# A nanobody against a charged β-sheet face of an SRPBCC protein

A β-sheet that mixes hydrophobic and charged side chains poses a double problem. A binder must cover the nonpolar patches, yet any charge it buries along the way needs a partner to replace the lost water. The site on this target, an SRPBCC family protein from Pseudoclavibacter, was such a surface, with leucine, valine and methionine lying among arginines, a lysine and acidic residues.

Target sequence: MRFGAAAAASSHNAVAGGRDVQVPRGDTGEDAHVRILLKLELDCPTELLADALQRPEAFRAVAGPLAEVRSLEPGGFPERWSPERPHRVEIRLLGMVPLGTQVIDGQYRDLGNGMHELRDRGYPESGLMAVMTTFEHTMVVSPLPGGRTLYRDQLELGAGLLTPFVWFGMWMFWQKRAFSMRQLADRLRNGQ

Starting nanobody (VHH): EVQLQASGGGLVQPGGSLRLSCAASGITSGIIMTSWYRQAPGKQREVVATILKSGRINYQDSVEGRFTISRDMAKNTVYLQMNSLKPEDTAVYFCNALRLGGGINDYWGQGTQVTVSS

Co-folded model of the target and the binder:
Amino acid sequence: MRFGAAAAASSHNAVAGGRDVQVPRGDTGEDAHVRILLKLELDCPTELLADALQRPEAFRAVAGPLAEVRSLEPGGFPERWSPERPHRVEIRLLGMVPLGTQVIDGQYRDLGNGMHELRDRGYPESGLMAVMTTFEHTMVVSPLPGGRTLYRDQLELGAGLLTPFVWFGMWMFWQKRAFSMRQLADRLRNGQ
Amino acid sequence: EVQLQASGGGLVQPGGSLRLSCAASGITSGIIMTSWYRQAPGKQREVVATILKSGRINYQDSVEGRFTISRDMAKNTVYLQMNSLKPEDTAVYFCNALRLGGGINDYWGQGTQVTVSS
């Protein structure tokens, strides 16, 4: 099913308790995923943005105040995401309405030529967010001339029969995310 | 659109060698990373080797020194030379290409079975 201006849905299987990257064989029906894409030119050096995106601080800054993210781990947030230590969080709309809990499993890859990937291999754990059986968030930053950055952001999600409604809600959050990313980039460029 | 065709699997004895091929067709501009993955029965899929557009190569610790990833730019093909094969290398092997275009796309080849009999 297609929503908005998004391209054709890609197929993906989710594995309970963890993420598995499935070989694409063109699954159909209820396993179809929809995508939300952002492609932004940000006025910020790529290395600064790549470093910021590896930190929970930036994740929280970009999500807030619309989505408040609270650590559920005894020591609070780490300085950087670590693939060996997935991190449980609670997400609240405007700090008031709990949306559920999520496991964040942020993974970083250096793609060469100044490009960097941050991918969340975590999953929605409980609450309203758990209606999403698939939730994959990938970001790639690439250098542009003049010390700027091309920011690509891709969210893939599926929620069975609820997918169109969840897609629209998340699409609205991602428009806010685009605005917040520009603010983050401006702060990084200006030295905070 | 990118299509990947993986081939070269088979049955070998321990200590043997196989060479896997992953041929890319379609819109291959924008591919920035090609990887080989494997999945043994009952186990999670794991990355075995990667080659970046820049030429940088990474290997899983368990295969480093035994496996070699390489590419032929003219044929849009990435190879995995697997030497000194062990029974624990038995798995279905898949190739993956990461392409940057309007979005961030992973493309997967069909699996090719590698079996190392003990």

All structures and outcomes here were computer predictions, not measurements. Residues are numbered sequentially along each chain, without an antibody numbering scheme.

In the starting model, the nanobody's Ile32, Leu52 and Leu98 gathered around target Leu111, while its CDR3 loop reached across target Val140, Arg152 and Gln154. Each step mutated the running best, initially this design, and was compared with it.

## 1. Gly101 to Asp

Computationally, the binder carrying Gly101 to Asp bound unfavorably compared with the running best. The backbone of this CDR3 glycine had hydrogen-bonded to target Arg152. An aspartate might seem a natural partner for arginine, but the variant yielded no reliable pose. Glycine may have allowed a backbone shape or a close approach that aspartate could not.

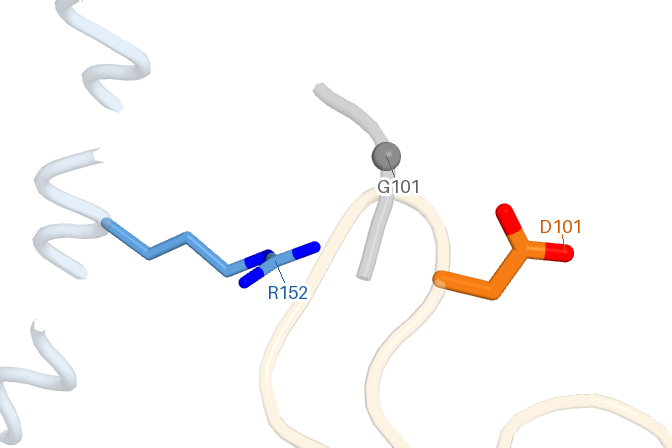
Gly101 to Asp beside target Arg152, with the old residue in gray, the new side chain in orange and the target's residues in blue. Here and below, any dashes link polar atoms that lie close in one sampled model; the text goes by what most predictions agree on, which may be fewer bonds.

## 2. Ile104 to Val

Ile104 to Val was, by prediction, a large loss for binding. In CDR3, Ile104 had packed against target Thr138, Met139, Val140, Arg152 and Gln154, with a backbone hydrogen bond to Gln154. Valine is only one carbon shorter, yet the complex could no longer be modelled with confidence. The full reach of isoleucine was probably needed to seat the loop.

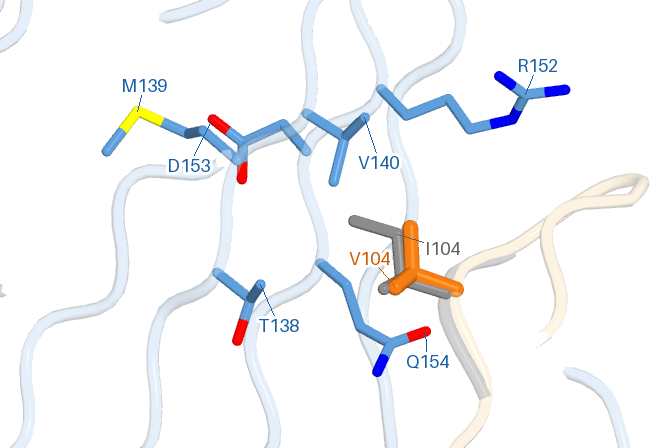
Ile104 to Val, laid onto the earlier design's pose, among target Thr138, Val140, Arg152 and Gln154.

## 3. Leu98 to Met

The thing to know about Leu98 to Met is that it weakened the predicted interaction. This CDR3 leucine had rested on target Leu111, and no dependable pose emerged with methionine. Both are hydrophobic and similar in size, which suggested that shape or flexibility mattered here.

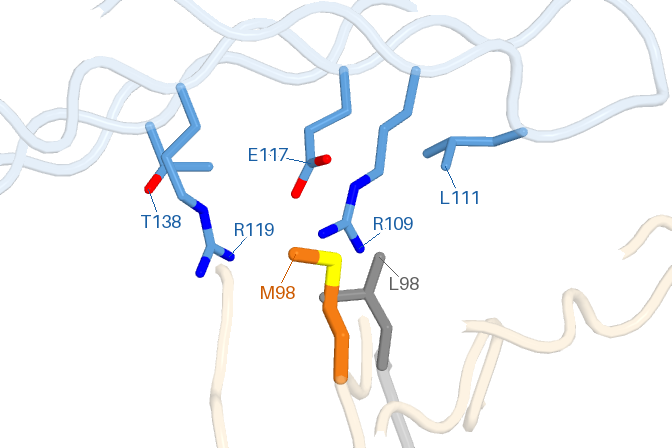
Leu98 to Met near target Arg109, Leu111 and Glu117.

## 4. Lys53 to Arg

What Lys53 to Arg did to modelled binding was strengthen it. The CDR2 lysine had made no consistent contact with the target. Arginine kept the positive charge and only grazed target Met115, while the pose shifted. So light a contact did not explain the gain. The mutation was carried forward.

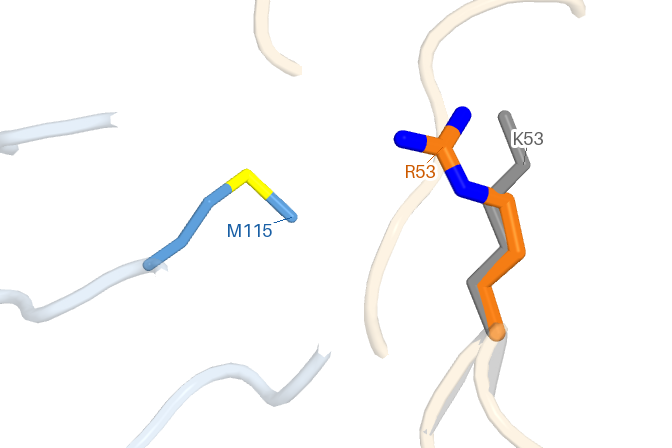
Lys53 to Arg near target Met115, with the old binder laid onto the new pose.

## 5. Leu100 to Met

For the binder carrying Leu100 to Met, the computed association was strongly disfavored relative to the running best. Leu100, in CDR3, had packed against target Val140 and Arg152, and the variant had no trustworthy pose. A branched leucine may have fitted against the valine and the arginine's hydrocarbon stem better than a flexible, unbranched chain could.

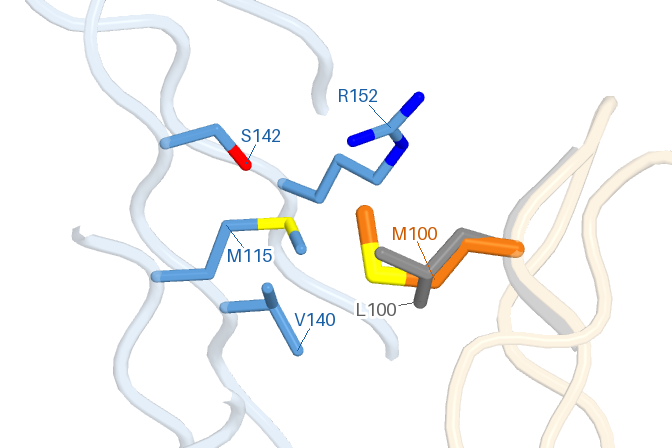
Leu100 to Met, laid onto the earlier design's pose, near target Val140 and Arg152.

## 6. Met33 to Trp

In the calculation, the binder carrying Met33 to Trp bound less favorably than the running best. The CDR1 methionine had only brushed target Arg109 and Leu111, whereas tryptophan packed against both. However, the pose shifted, and the binder's Gly101 lost its backbone hydrogen bond to target Arg152. The bulky ring apparently bought local contact at the expense of the fit elsewhere.

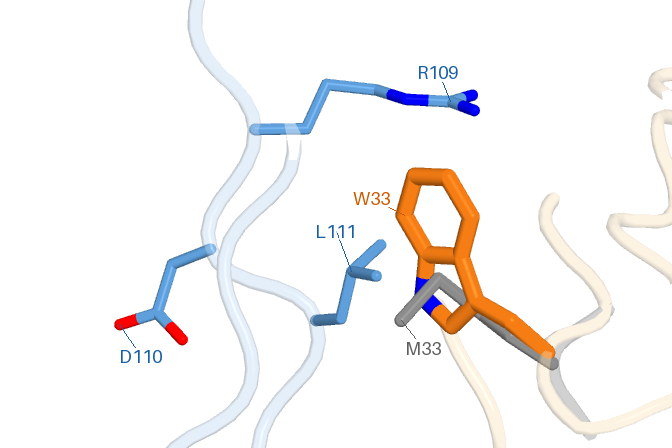
Met33 to Trp beside target Arg109 and Leu111, with the old binder laid onto the new pose.

## 7. Leu98 to Ile

Leu98 to Ile came out as a loss for predicted binding. Leucine had lain against target Leu111, but its isomer packed on target Arg109 instead. The binder moved, and the bond from its Gly101 to target Arg152 again disappeared. As with methionine, hydrophobicity alone seemed insufficient at this position.

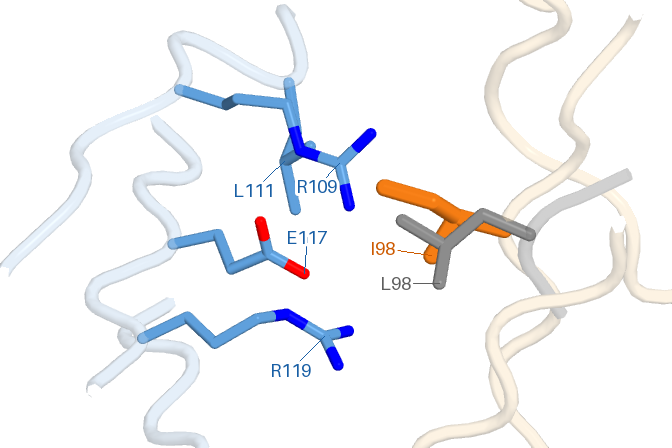
Leu98 to Ile near target Arg109, Leu111 and Glu117.

## 8. Arg56 to Ser

The main point about Arg56 to Ser is that it weakened the modelled interaction. This CDR2 arginine had engaged target Asp110 through both a salt bridge and a hydrogen bond to its backbone. Serine, short and neutral, held no lasting contact, and the pose changed. Reaching the aspartate probably required a long, positively charged side chain.

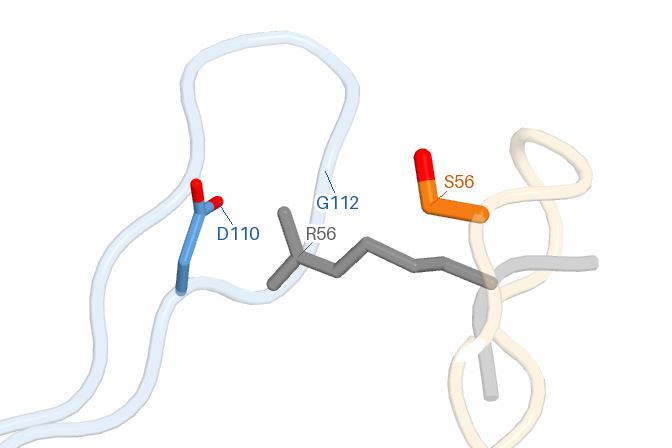
Arg56 to Ser near target Asp110 and Gly112.

## 9. Ser54 to His, Asn105 to Tyr and Asp106 to Gln

What Ser54 to His, Asn105 to Tyr and Asp106 to Gln together did to predicted binding was weaken it greatly. In CDR2, Ser54 had lightly touched target Gly112 and Asn113. In CDR3, Asn105 had hydrogen-bonded to target Arg35, and Asp106 had formed a salt bridge with target Arg119. All three replacements were larger, and one removed a charge. No credible pose resulted, and the loss could not be assigned to any one of them.

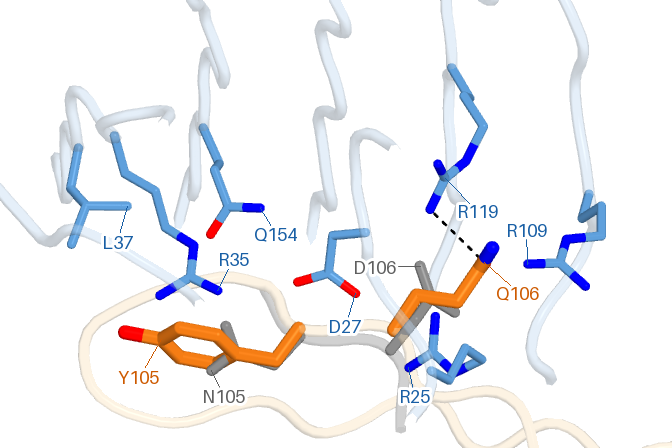
Asp106 to Gln and Asn105 to Tyr, with target residues including Arg35, Arg109 and Arg119.

## 10. Ser35 to Glu

For the binder carrying Ser35 to Glu, the predicted association was favored over the running best. This CDR1 serine had had no steady partner on the target. Glutamate, longer and negatively charged, formed a salt bridge with target Arg109 as the pose adjusted. The new charge pair was the likely source of the gain, and Glu35 was carried forward alongside Arg53.

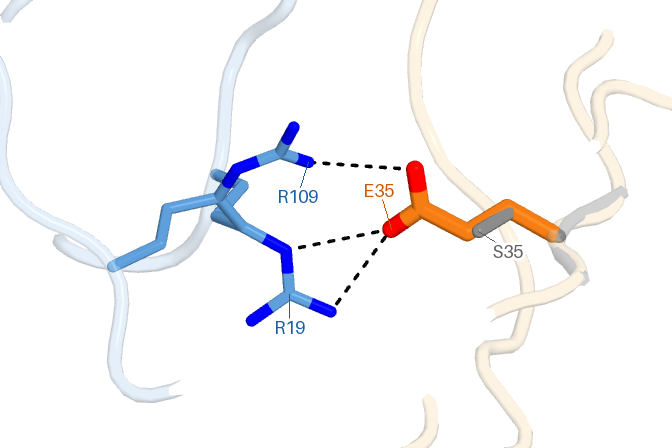
Ser35 to Glu near target Arg19 and Arg109, with the old binder laid onto the new pose.

## 11. Met33 to Leu, Leu98 to Tyr and Asp106 to Asn

Computationally, the binder carrying Met33 to Leu, Leu98 to Tyr and Asp106 to Asn bound far less favorably than the running best. Met33 had by now been packing on target Arg109 and Leu111, Leu98 on Leu111, and Asp106 had paired with target Arg119. The mutations reshaped two hydrophobic contacts and neutralized a charge at once. With no reliable pose to inspect, their separate effects remained unknown.

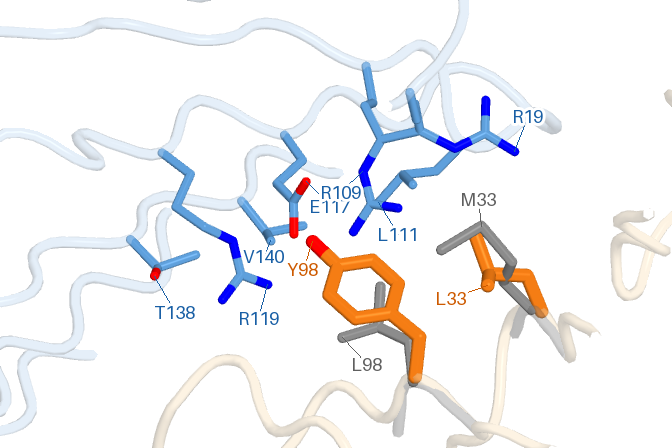
Leu98 to Tyr and Met33 to Leu, laid onto the earlier design's pose, near target Arg109, Leu111 and Glu117.

## 12. Leu98 to Tyr, Gly102 to Glu and Asp106 to Asn

Taken together, Leu98 to Tyr, Gly102 to Glu and Asp106 to Asn were a gain for predicted binding. Position 98 exchanged its contact with target Leu111 for packing and a hydrogen bond with target Glu117, an acid well suited to a tyrosine hydroxyl. In CDR3, Gly102 had merely skimmed target Leu37, whereas Glu102 formed a salt bridge with target Lys39. Asn106 gave up the bridge to target Arg119 and found no stable replacement.

In the shifted pose, the binder's Arg56 packed on target Asp110 and regained a hydrogen bond to its backbone, while Met33 left target Leu111. Tyr98 and Asn106 had also appeared in step 11, so the contrast pointed to adding Glu102, keeping Met33, or both. All three mutations were carried forward.

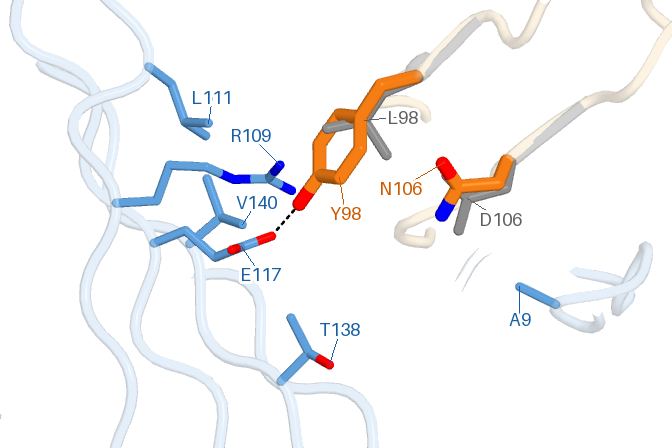
Leu98 to Tyr and Asp106 to Asn, with the old binder laid onto the new pose, near target Arg109, Leu111 and Glu117.

## 13. Tyr98 to Leu, Glu102 to Arg and Ile104 to Ala

The thing to note about Tyr98 to Leu, Glu102 to Arg and Ile104 to Ala is that they sharply weakened the computed interaction. Leu98 packed on target Leu111, Glu117 and Val140 but lacked tyrosine's hydrogen bond. Arg102 replaced the salt bridge with glancing contacts, bringing a positive charge near target Lys39 and Arg152. Ala104 still touched target Thr138 and Val140 but lost Arg152 and Gln154.

As the binder shifted, its Asn96 and Asn106 gained hydrogen bonds to target Arg119 and Thr138, respectively. Its Ile32 left target Met115, and its Asn105 left target Arg35. Any of the mutations could have contributed to the loss.

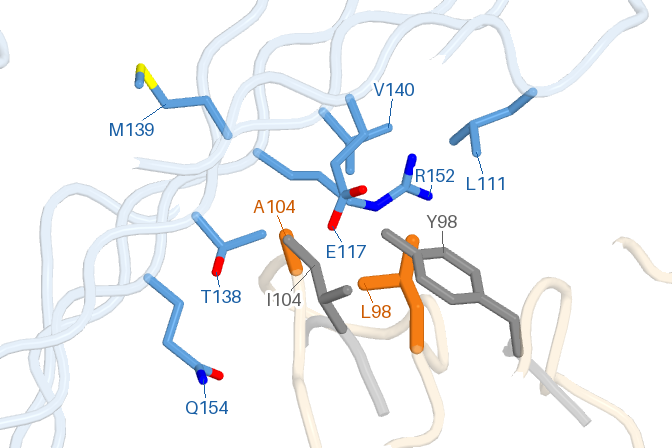
Ile104 to Ala and Tyr98 to Leu near target Glu117, Val140, Arg152 and Gln154.

## 14. Tyr98 to Gly, Asn105 to Gly and Asn106 to Glu

What Tyr98 to Gly, Asn105 to Gly and Asn106 to Glu did to modelled binding was weaken it severely. The glycines removed the side chains that had hydrogen-bonded to target Glu117 and Arg35, and may also have loosened CDR3. Glutamate restored a negative charge at position 106, which had been making no steady contact. The variant could not be placed confidently on the target, and the effects could not be separated.

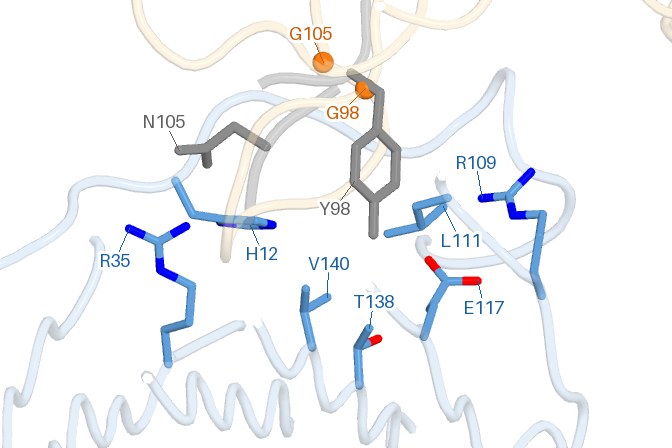
Tyr98 to Gly and Asn105 to Gly, laid onto the earlier design's pose, near target Arg35, Leu111 and Glu117.

## 15. Tyr98 to Leu, Gly103 to Ser and Ile104 to Ala

For the binder carrying Tyr98 to Leu, Gly103 to Ser and Ile104 to Ala, the predicted association was heavily disfavored relative to the running best. Leu98 again traded the hydrogen bond to target Glu117 for packing alone. Ser103 packed on target Leu37, where glycine had only grazed Leu37, Arg152 and Gln154. Ala104 kept target Val140 and Arg152 but lost Thr138 and Gln154.

The shifted binder brought its Met33 onto target Leu111 and its Tyr37 against target Arg119 and Arg121, while its Ile32 and Asn105 lost the same contacts as in step 13. Glu102 was retained this time, so a large loss did not require reversing that charge. The shared Leu98 and Ala104 were the likelier causes, with the latter echoing step 2.

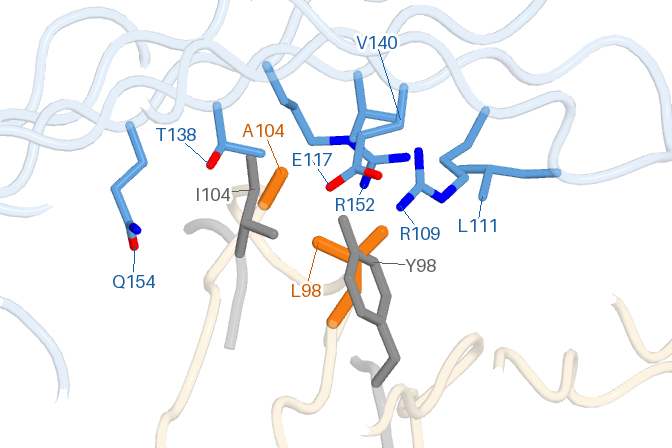
Ile104 to Ala and Tyr98 to Leu near target Leu111, Glu117, Thr138 and Val140.

## The resulting design

The best design came from step 12 and was predicted to bind far better than the start, with a confidently modelled interface. It carried Ser35 to Glu, Lys53 to Arg, Leu98 to Tyr, Gly102 to Glu and Asp106 to Asn.

Final sequence: EVQLQASGGGLVQPGGSLRLSCAASGITSGIIMTEWYRQAPGKQREVVATILRSGRINYQDSVEGRFTISRDMAKNTVYLQMNSLKPEDTAVYFCNAYRLGEGINNYWGQGTQVTVSS

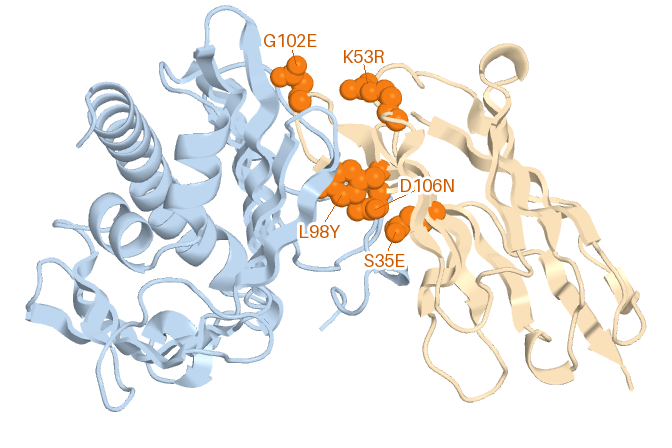
The whole final complex, with the target in pale blue, the binder in pale orange and side chains that differ from the start as orange spheres.

## What this target asked of a binder

The predictions favored branched hydrophobic side chains on the sheet: the binder's Ile104 against target Thr138, Val140, Arg152 and Gln154, and its Leu100 against Val140 and Arg152. The binder's Ile32 and Leu52 covered target Leu111 but were never varied. Backbone hydrogen bonds ran from its Gly101 and Ile104 to target Arg152 and Gln154, respectively.

Around this core, the predictions favored complementary polar partners: the binder's Arg56 for target Asp110 and, on evidence from combined mutations only, Tyr98 for Glu117, Glu102 for Lys39 and Asn105 for Arg35. The binder's Glu35 and Arg53 each improved predicted binding when introduced, although neither was among the main final contacts. Its salt bridge from position 106 proved dispensable in the final combination.

The predictions argued against shortening the binder's Ile104 or Arg56, placing aspartate at 101 or tryptophan at 33, and substituting methionine at 98 or 100 or isoleucine at 98. On this surface, even conservative hydrophobic swaps lowered predicted binding, suggesting that shape mattered as much as chemical class.